# Tuning a nanobody against a bacterial cupin

The surface this nanobody covers is mostly beta strand, with a neighbouring loop at one side, and it mixes small hydrophobic side chains with acidic and polar ones. It belongs to an (S)-ureidoglycine aminohydrolase cupin domain-containing protein from Microbacteriaceae, and our sequence may be just one domain of that protein. Every structure and every effect on binding described here is a computer's prediction, with no measurement behind it.

Target sequence: MTAVEGLDPVVALAVDVPLDAVQVDDVLDGEPATGTVVLGEFDGREYGVWEITPGAMSDVENDEFFVVVAGAGSVEFLDDEVVVHLVPGSVMTLSAGARTIWTVTQTLRKVWMAT

Starting nanobody: QVQLVESGGGPVEAGGSLRLSCAASGRDLDDLTMAWFRQAPGKEREFLSVLLPDIPRPSIADSVKGRFTMSRDPAKITVYLQMNGLKPEDTAVYYCAAMPPGVLVRYKDPNRYDDWGQGTQVTVSS

Backbone model:
Amino acid sequence: MTAVEGLDPVVALAVDVPLDAVQVDDVLDGEPATGTVVLGEFDGREYGVWEITPGAMSDVENDEFFVVVAGAGSVEFLDDEVVVHLVPGSVMTLSAGARTIWTVTQTLRKVWMAT
Amino acid sequence: QVQLVESGGGPVEAGGSLRLSCAASGRDLDDLTMAWFRQAPGKEREFLSVLLPDIPRPSIADSVKGRFTMSRDPAKITVYLQMNGLKPEDTAVYYCAAMPPGVLVRYKDPNRYDDWGQGTQVTVSS
Repeated sequence: MTAVEGLDPVVALAVDVPLDAVQVDDVLDGEPATGTVVLGEFDGREYGVWEITPGAMSDVENDEFFVVVAGAGSVEFLDDEVVVHLVPGSVMTLSAGARTIWTVTQTLRKVWMAT
Repeated sequence: QVQLVESGGGPVEAGGSLRLSCAASGRDLDDLTMAWFRQAPGKEREFLSVLLPDIPRPSIADSVKGRFTMSRDPAKITVYLQMNGLKPEDTAVYYCAAMPPGVLVRYKDPNRYDDWGQGTQVTVSS
């Protein structure tokens, strides 16, 4: 690969992520909205950007790896009975089937890859 | 590193209500994870409820869900446990506890809490 080809990165914070209101049955507080944009695939695994606005929502997760690039919030893992606080730079994985509650205080954006 | 004092316990008839208070000595509680536990004679401490600083909703133990709730006052120096529909099996010493901020919060584990109040006795008669 030449230096010019393949050297055009996406700026994760500049990606336009269209947002939809979280389904009413999944809202626990506020009026959170979420969205995702698939940016591409690497080795057959999709990767992209996900965003959520302030509020609280319940979710059931898929297998993924992610890095938080903006915002602040926490994720409660109901089956493990723990809360993880997230800040820009947080890196972790999610397991398929995990039951979670996201509580977001500042619009949070993560870069994710399906695993 | 924070001193906690519970109050509001006492005798109560079954079906009654009590509100317990936990006051911090010399500081507010707004950056601490605050929890209520109870301990009946001969039993281990039982988790009841928790409030994290950035989560406005308490997490409530299944055994008391619907009857107990937890709140923090606007001045952020006191947390409360509201107990409704009290039963004789709720008889115990009730403790408040505080845990410092952290990335991972295992809120049901009493060993994760650094600061504890002295406890207040709740006795529910039939």

Residues are numbered sequentially along each chain, without an antibody numbering scheme. At the start, the nanobody's CDR3 loop runs alongside the target strand from E81 to H85, while CDR2 reaches target residues L28, V83, H85 and T103. Each design is built on the best one so far, the baseline, and compared with it. Mutations are always in the nanobody.

## 1. P100→L

P100 sits in CDR3 and has no lasting contact with the target. For P100→L, the model expects binding to hold. Leucine finds no partner either, so the extra hydrophobic surface probably goes unused. The baseline stays.

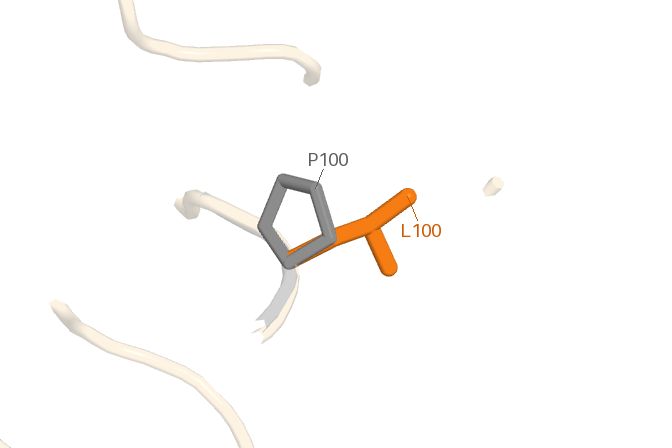
P100→L, with no target residue near enough to draw; close-ups show the old side chain in gray, the new in orange and target residues in blue. Here and below, any dashes link polar atoms that lie close in one sampled model; the text goes by what most predictions agree on, which may be fewer bonds.

## 2. L52→I

In CDR2, L52 rests against the target's V83. Evaluated alone, L52→I is predicted to help binding. Isoleucine touches the same valine, so the contacts don't explain the gain, though branching closer to the backbone may give a snugger fit. This becomes the baseline.

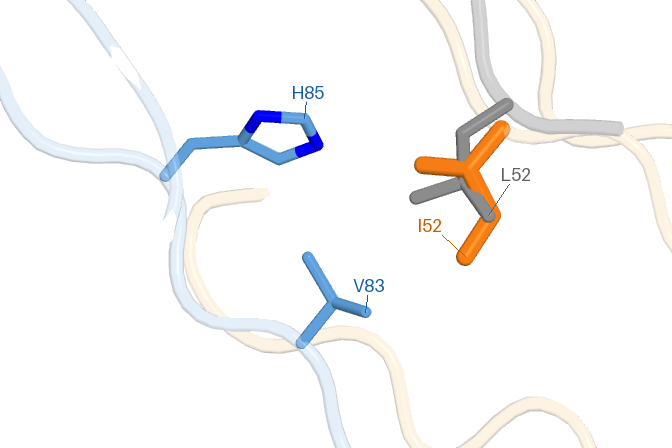
L52→I beside target V83 and H85.

## 3. P100→L and V105→I

P100 is out of contact, while V105 in CDR3 forms a backbone-to-backbone hydrogen bond with target V83. Should P100→L and V105→I be made, recognition of the target is predicted to continue about unaltered. I105 keeps that bond and also leans on target H85, to no evident benefit, and L100 still touches nothing. Neither is kept.

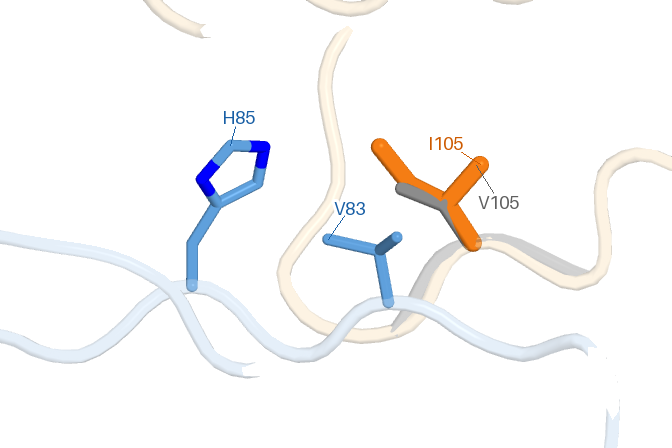
V105→I with target V83 and H85.

## 4. G102→P

G102 in CDR3 only grazes target H85 in this baseline. For G102→P, the model expects binding to fall sharply. Proline grazes H85 too, so the contacts offer no explanation. Glycine can adopt backbone angles that proline's ring forbids, and the loop may need them as it approaches the target strand. Glycine stays.

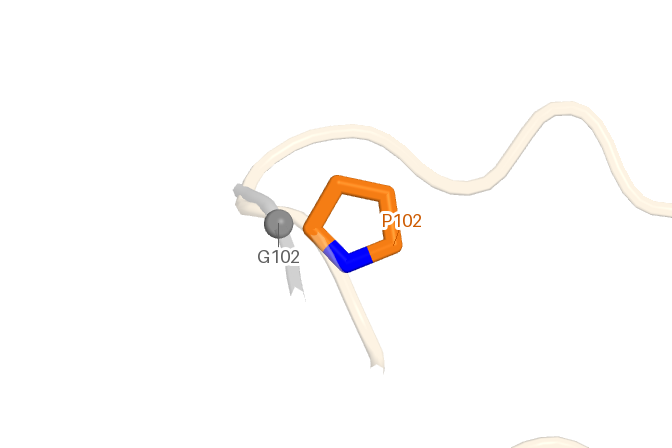
G102→P, with no target residue close enough to show.

## 5. P56→G, R57→L, S59→R and K108→L

In CDR2, P56 brushes target D29 and T103, R57 lies against L28 and hydrogen-bonds to T103, and S59 just reaches E76. In CDR3, K108 forms a salt bridge with target E81. Together, P56→G, R57→L, S59→R and K108→L are predicted to hurt binding.

R59 gains a salt bridge to E76, but G56 and L57 lose touch with the target. L108 meets E81 without a charge to offer, and the nanobody's Y107 slips off target V83. The losses apparently outweigh the new ion pair, though no single mutation can be blamed. The baseline stands.

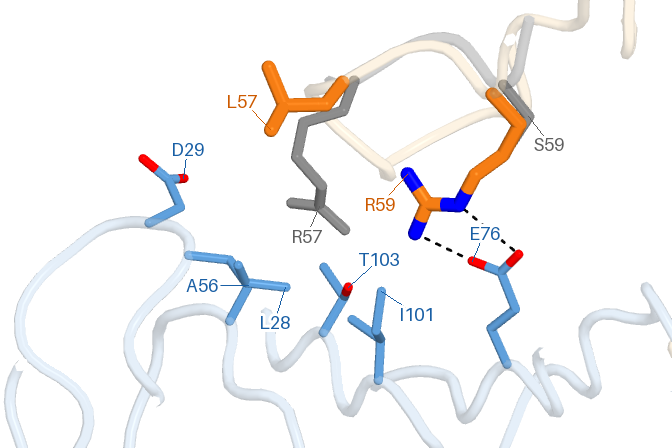
R57→L and S59→R among target residues including L28, E76 and T103.

## 6. D28→S, M34→I, P100→L and G102→P

The nanobody's D28 and M34, both in CDR1, make no steady contact, nor does P100, and G102 skims target H85. With D28→S, M34→I, P100→L and G102→P, recognition is expected to deteriorate. The contacts at these positions are unchanged. P102 is the likeliest cause, given its predicted cost alone, and none of the mutations is kept.

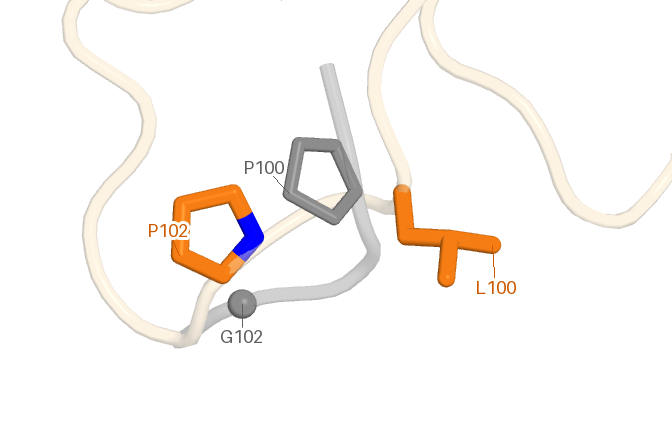
G102→P and P100→L, with no target residue in drawing range.

## 7. G102→P and V105→I

G102 lightly touches target H85, and V105 pairs its backbone with V83. For G102→P with V105→I, the model expects a steep fall in binding. I105 holds the backbone bond and adds contact with H85, as in design 3, while P102 still only skims that histidine. The isoleucine seems unable to offset a stiffened loop, and the baseline remains.

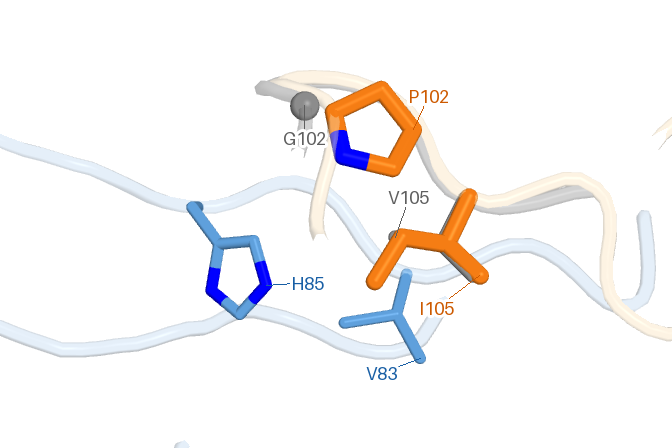
V105→I and G102→P, shown with target V83 and H85.

## 8. M34→I and V105→I

M34 has no target partner, and V105 has its backbone bond to target V83. The pairing of M34→I and V105→I is predicted neither to help nor to hurt binding. I34 stays out of contact, I105 keeps the bond, and the nanobody's S59 gains a hydrogen bond to target E76. That bond evidently isn't enough to matter here, so we keep the baseline.

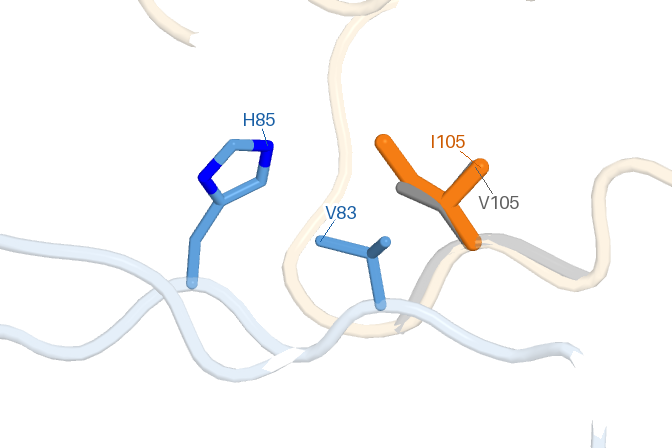
V105→I next to target V83 and H85.

## 9. V105→F

This time the valine that pairs with target V83 becomes aromatic. Should V105→F be made, recognition is predicted to deteriorate badly. The backbone bond survives, and the ring now presses against V83, so an added contact is no guarantee of a better design. Valine and isoleucine both branch at the beta carbon and favor strand geometry, whereas phenylalanine lacks that branch and may crowd the site. It is discarded.

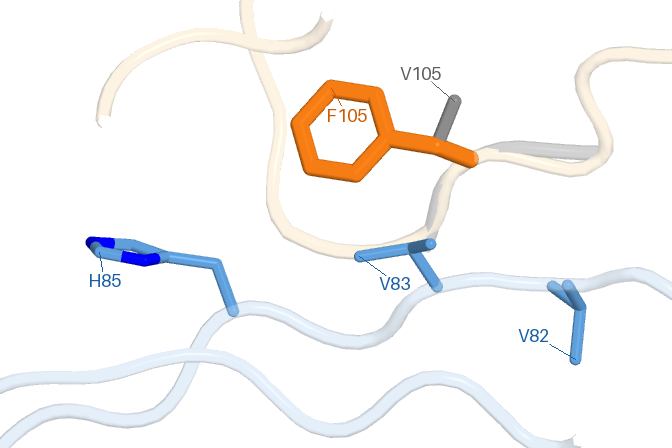
V105→F against target V82, V83 and H85.

## 10. P53→Q, I55→Y, R57→D and G102→Y

P53 in CDR2 and G102 both brush target H85. I55 nestles against target V83 and T103, and R57 engages L28 and T103. For P53→Q, I55→Y, R57→D and G102→Y, the model expects binding to drop heavily.

It cannot place this nanobody reliably, so there are no new contacts to interpret. Tyrosine may be too large at 55 or 102, and aspartate at 57 could be repelled by target D29, but these are guesses. The baseline is unchanged.

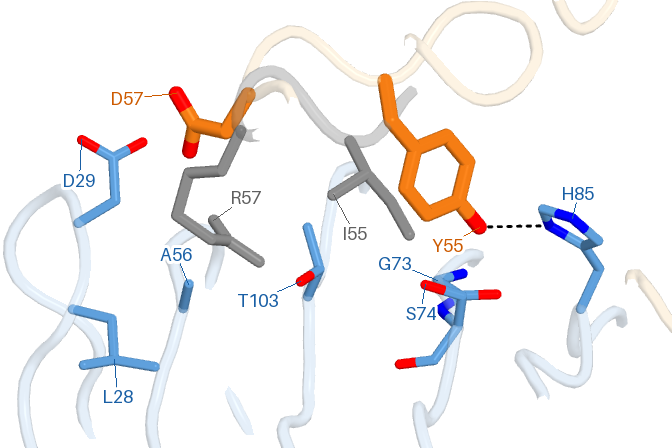
I55→Y and R57→D with target residues including L28, D29, H85 and T103.

## 11. V105→I and K108→A

V105 bonds to the backbone of target V83, and K108 lies against E81, forming a salt bridge. Evaluated together, V105→I and K108→A are predicted to help binding.

I105 keeps its bond, and A108 still touches E81, although the salt bridge is gone. The nanobody's Y107 gains a backbone-to-backbone hydrogen bond with E81, S59 bonds to target E76, and R106 lets go of target V82. Perhaps a small residue at 108 lets the paired strands close up further. Earlier neutral results with I105 point toward the alanine, but it is not tested alone. Both mutations enter the baseline.

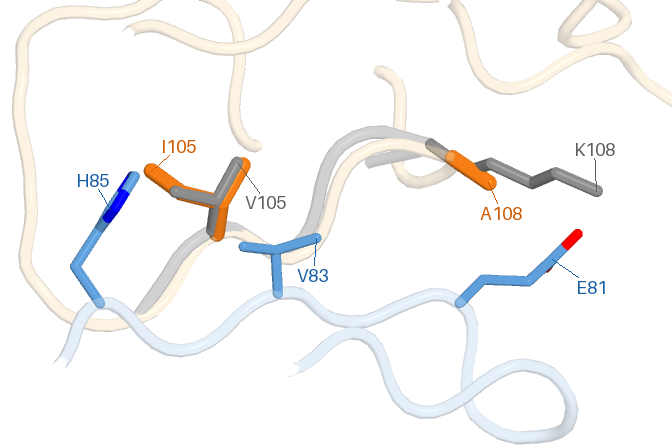
V105→I and K108→A along target E81, V83 and H85.

## 12. G102→P

In the updated baseline, G102 still makes only glancing contact with target H85. With G102→P, recognition is expected to deteriorate. Proline's contact is just as faint, which again suggests a problem of backbone shape that the changes further along CDR3 do not remove. We keep glycine.

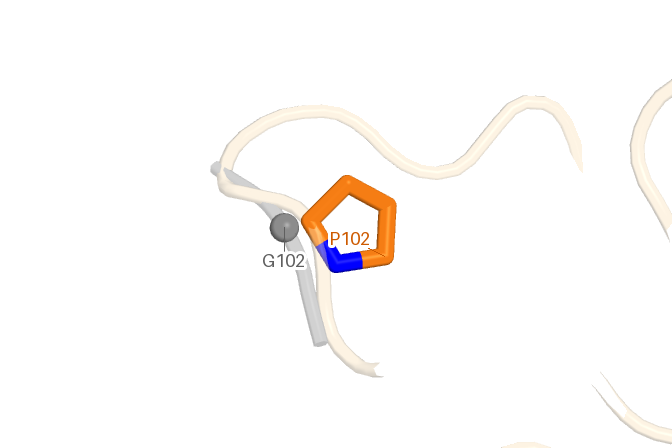
G102→P, with no target residue near enough to appear.

## 13. I52→Q, P53→R, V103→P and Y107→D

I52 rests on target V83, P53 grazes H85, and the nanobody's V103 pairs its backbone with H85. Y107 hydrogen-bonds to target E76 and the E81 backbone while lying across E76, E81, V82 and V83. For I52→Q, P53→R, V103→P and Y107→D, the model expects binding to fall a long way.

No trustworthy binding pose emerges, so any reason comes from chemistry alone. Proline has no backbone NH for strand pairing, aspartate replaces a broad ring with a negative charge near glutamates, and glutamine makes a hydrophobic contact polar. Any of these could contribute, and the design is dropped.

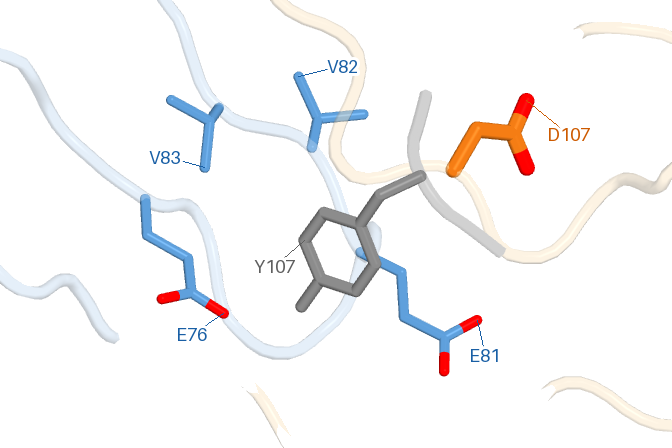
Y107→D, with the variant laid onto the earlier design's pose, near target E76, E81, V82 and V83.

## 14. I55→S, R57→F, L104→Y and I105→L

I55 touches target V83 and T103, and R57 touches L28 and bonds to T103. In CDR3, L104 sits on target V82 and I105 pairs with V83. The combination of I55→S, R57→F, L104→Y and I105→L is predicted to hurt binding greatly.

S55 loses V83 and only skims T103. F57 meets target L28 and I101, the nanobody's P56 settles on D29, Y104 spans V82 and V84, and L105 keeps its backbone bond while pressing on V83. Losing hydrophobic bulk at 55 and the beta branch at 105 are plausible causes, but neither is isolated. Nothing carries forward.

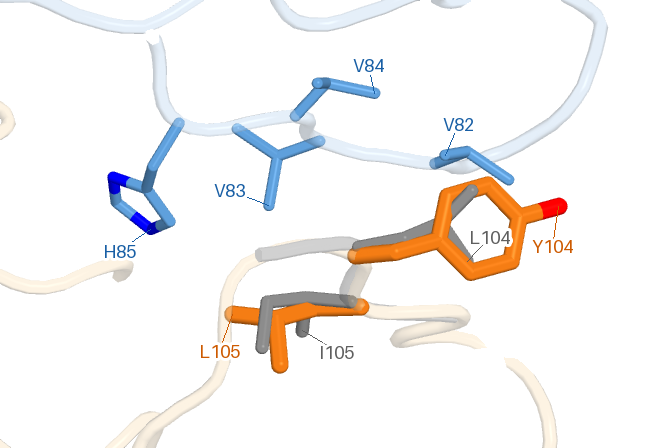
I105→L and L104→Y along target V82, V83, V84 and H85.

## 15. T33→V, R57→H, L104→V and A108→S

T33 in CDR1 is out of contact. R57 engages target L28 and T103, L104 rests on V82, and A108 touches E81. Should T33→V, R57→H, L104→V and A108→S be made, recognition is predicted to stay much the same.

V33 touches nothing, H57 keeps L28 but loses the T103 bond, and V104 only brushes V82 through V84. S108 hydrogen-bonds to E81, P56 meets D29, and the G102 backbone bonds to H85. Gains and losses may cancel, and arginine at 57 looks replaceable. The baseline holds.

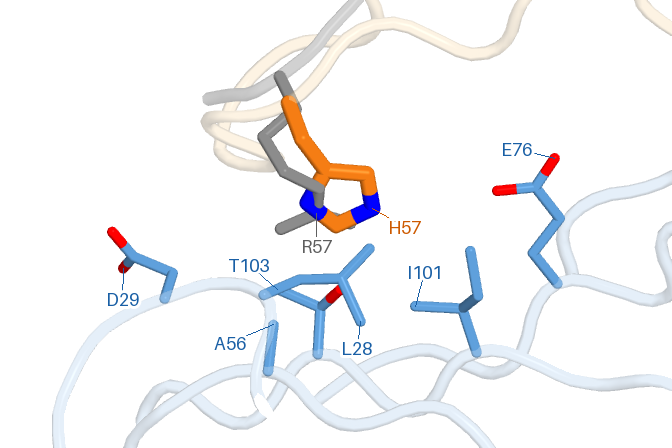
R57→H with target residues including L28, D29, I101 and T103.

## 16. R57→T, S59→N, V103→Q and I105→M

R57 contacts target L28 and T103, and S59 bonds to E76. The nanobody's V103 and I105 pair their backbones with target H85 and V83. For R57→T, S59→N, V103→Q and I105→M, the model expects a large fall in binding.

T57 loses contact, although P56 reaches D29, and N59, Q103 and M105 all preserve their hydrogen bonds. M105 also presses on V83, as phenylalanine and leucine did. That shared pattern and the lost contact at 57 make both positions suspects. We stay with the baseline.

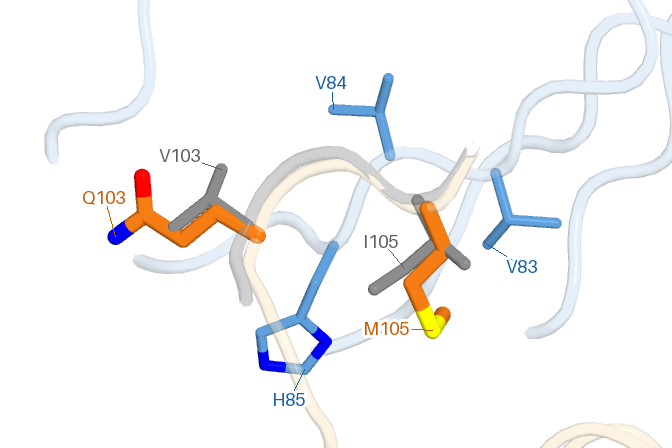
I105→M and V103→Q beside target V83, V84 and H85.

## 17. P53→T and V103→F

P53 just reaches target H85, and the nanobody's V103 bonds to that residue's backbone. Taken together, P53→T and V103→F are predicted neither to help nor to hurt binding. T53 remains at the fringe, while F103 keeps the bond and lays its ring against target H85 and V87. There seems to be room for a ring here, but no evident reward, so neither mutation is adopted.

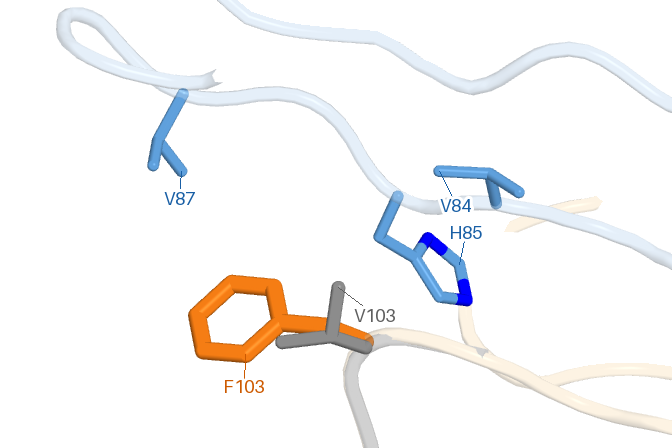
V103→F near target V84, H85 and V87.

## 18. D28→S, R57→F, L104→V and R112→E

The nanobody's D28 in CDR1 and R112 in CDR3 have no steady contacts. R57 lies on target L28 and bonds to T103, and L104 rests on V82. With D28→S, R57→F, L104→V and R112→E, recognition is expected to improve.

F57 gives up the hydrogen bond but spreads across target L28, D29, A56 and I101, and P56 meets D29. V104 lightly touches V82 through V84, while S28 and E112 remain out of contact. A ring filling that largely hydrophobic patch is an appealing explanation. However, F57 was also in design 14, which fared poorly, so the credit belongs to the combination. All four mutations are kept.

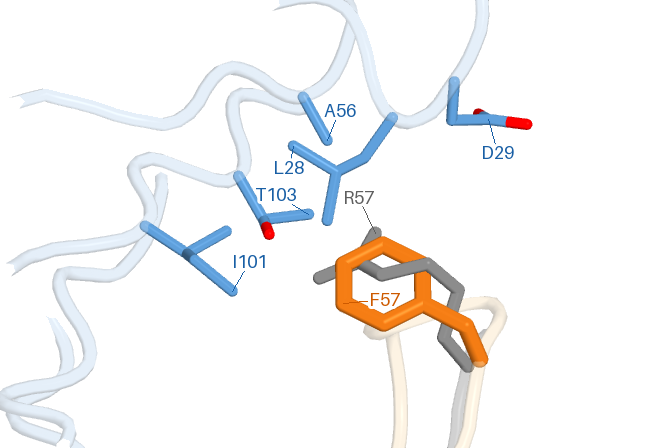
R57→F among target L28, D29, A56, I101 and T103.

## The resulting nanobody

Design 18 is the best overall, with a confidently modelled interface and predicted binding far better than the starting nanobody's. It carries D28→S, L52→I, R57→F, L104→V, V105→I, K108→A and R112→E.

Final sequence: QVQLVESGGGPVEAGGSLRLSCAASGRSLDDLTMAWFRQAPGKEREFLSVLIPDIPFPSIADSVKGRFTMSRDPAKITVYLQMNGLKPEDTAVYYCAAMPPGVVIRYADPNEYDDWGQGTQVTVSS

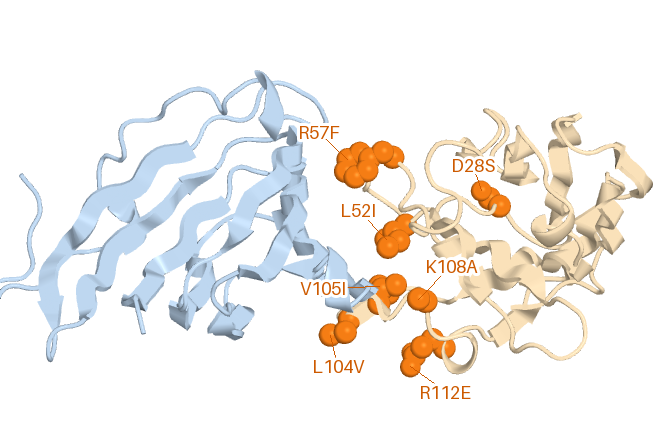
The whole final complex, with the target in pale blue, the nanobody in pale orange and side chains that differ from the start as orange spheres.

## What this target wants

The predictions favor a CDR3 that pairs with the target's strand backbone to backbone, with nanobody positions 103, 105 and 107 meeting target H85, V83 and E81. Position 105 does best with beta-branched valine or isoleucine, while 103 appears to accept valine or phenylalanine. Y107 makes the broadest contact in this loop, including a hydrogen bond to target E76. Small residues serve at 104 and 108, and the salt bridge to target E81 appears dispensable.

In CDR2, the predictions favor hydrophobic side chains: I52 and I55 against target V83, P56 beside D29, and F57 over L28, A56 and I101. S59 supplies a small polar partner for target E76.

The clearest things to avoid are proline at nanobody position 102 and phenylalanine at 105, each predicted to weaken binding on its own. Leucine or methionine at 105, leucine, threonine or aspartate at 57, replacing I55, proline at 103 and aspartate at 107 also warrant caution, although they appear only alongside other mutations.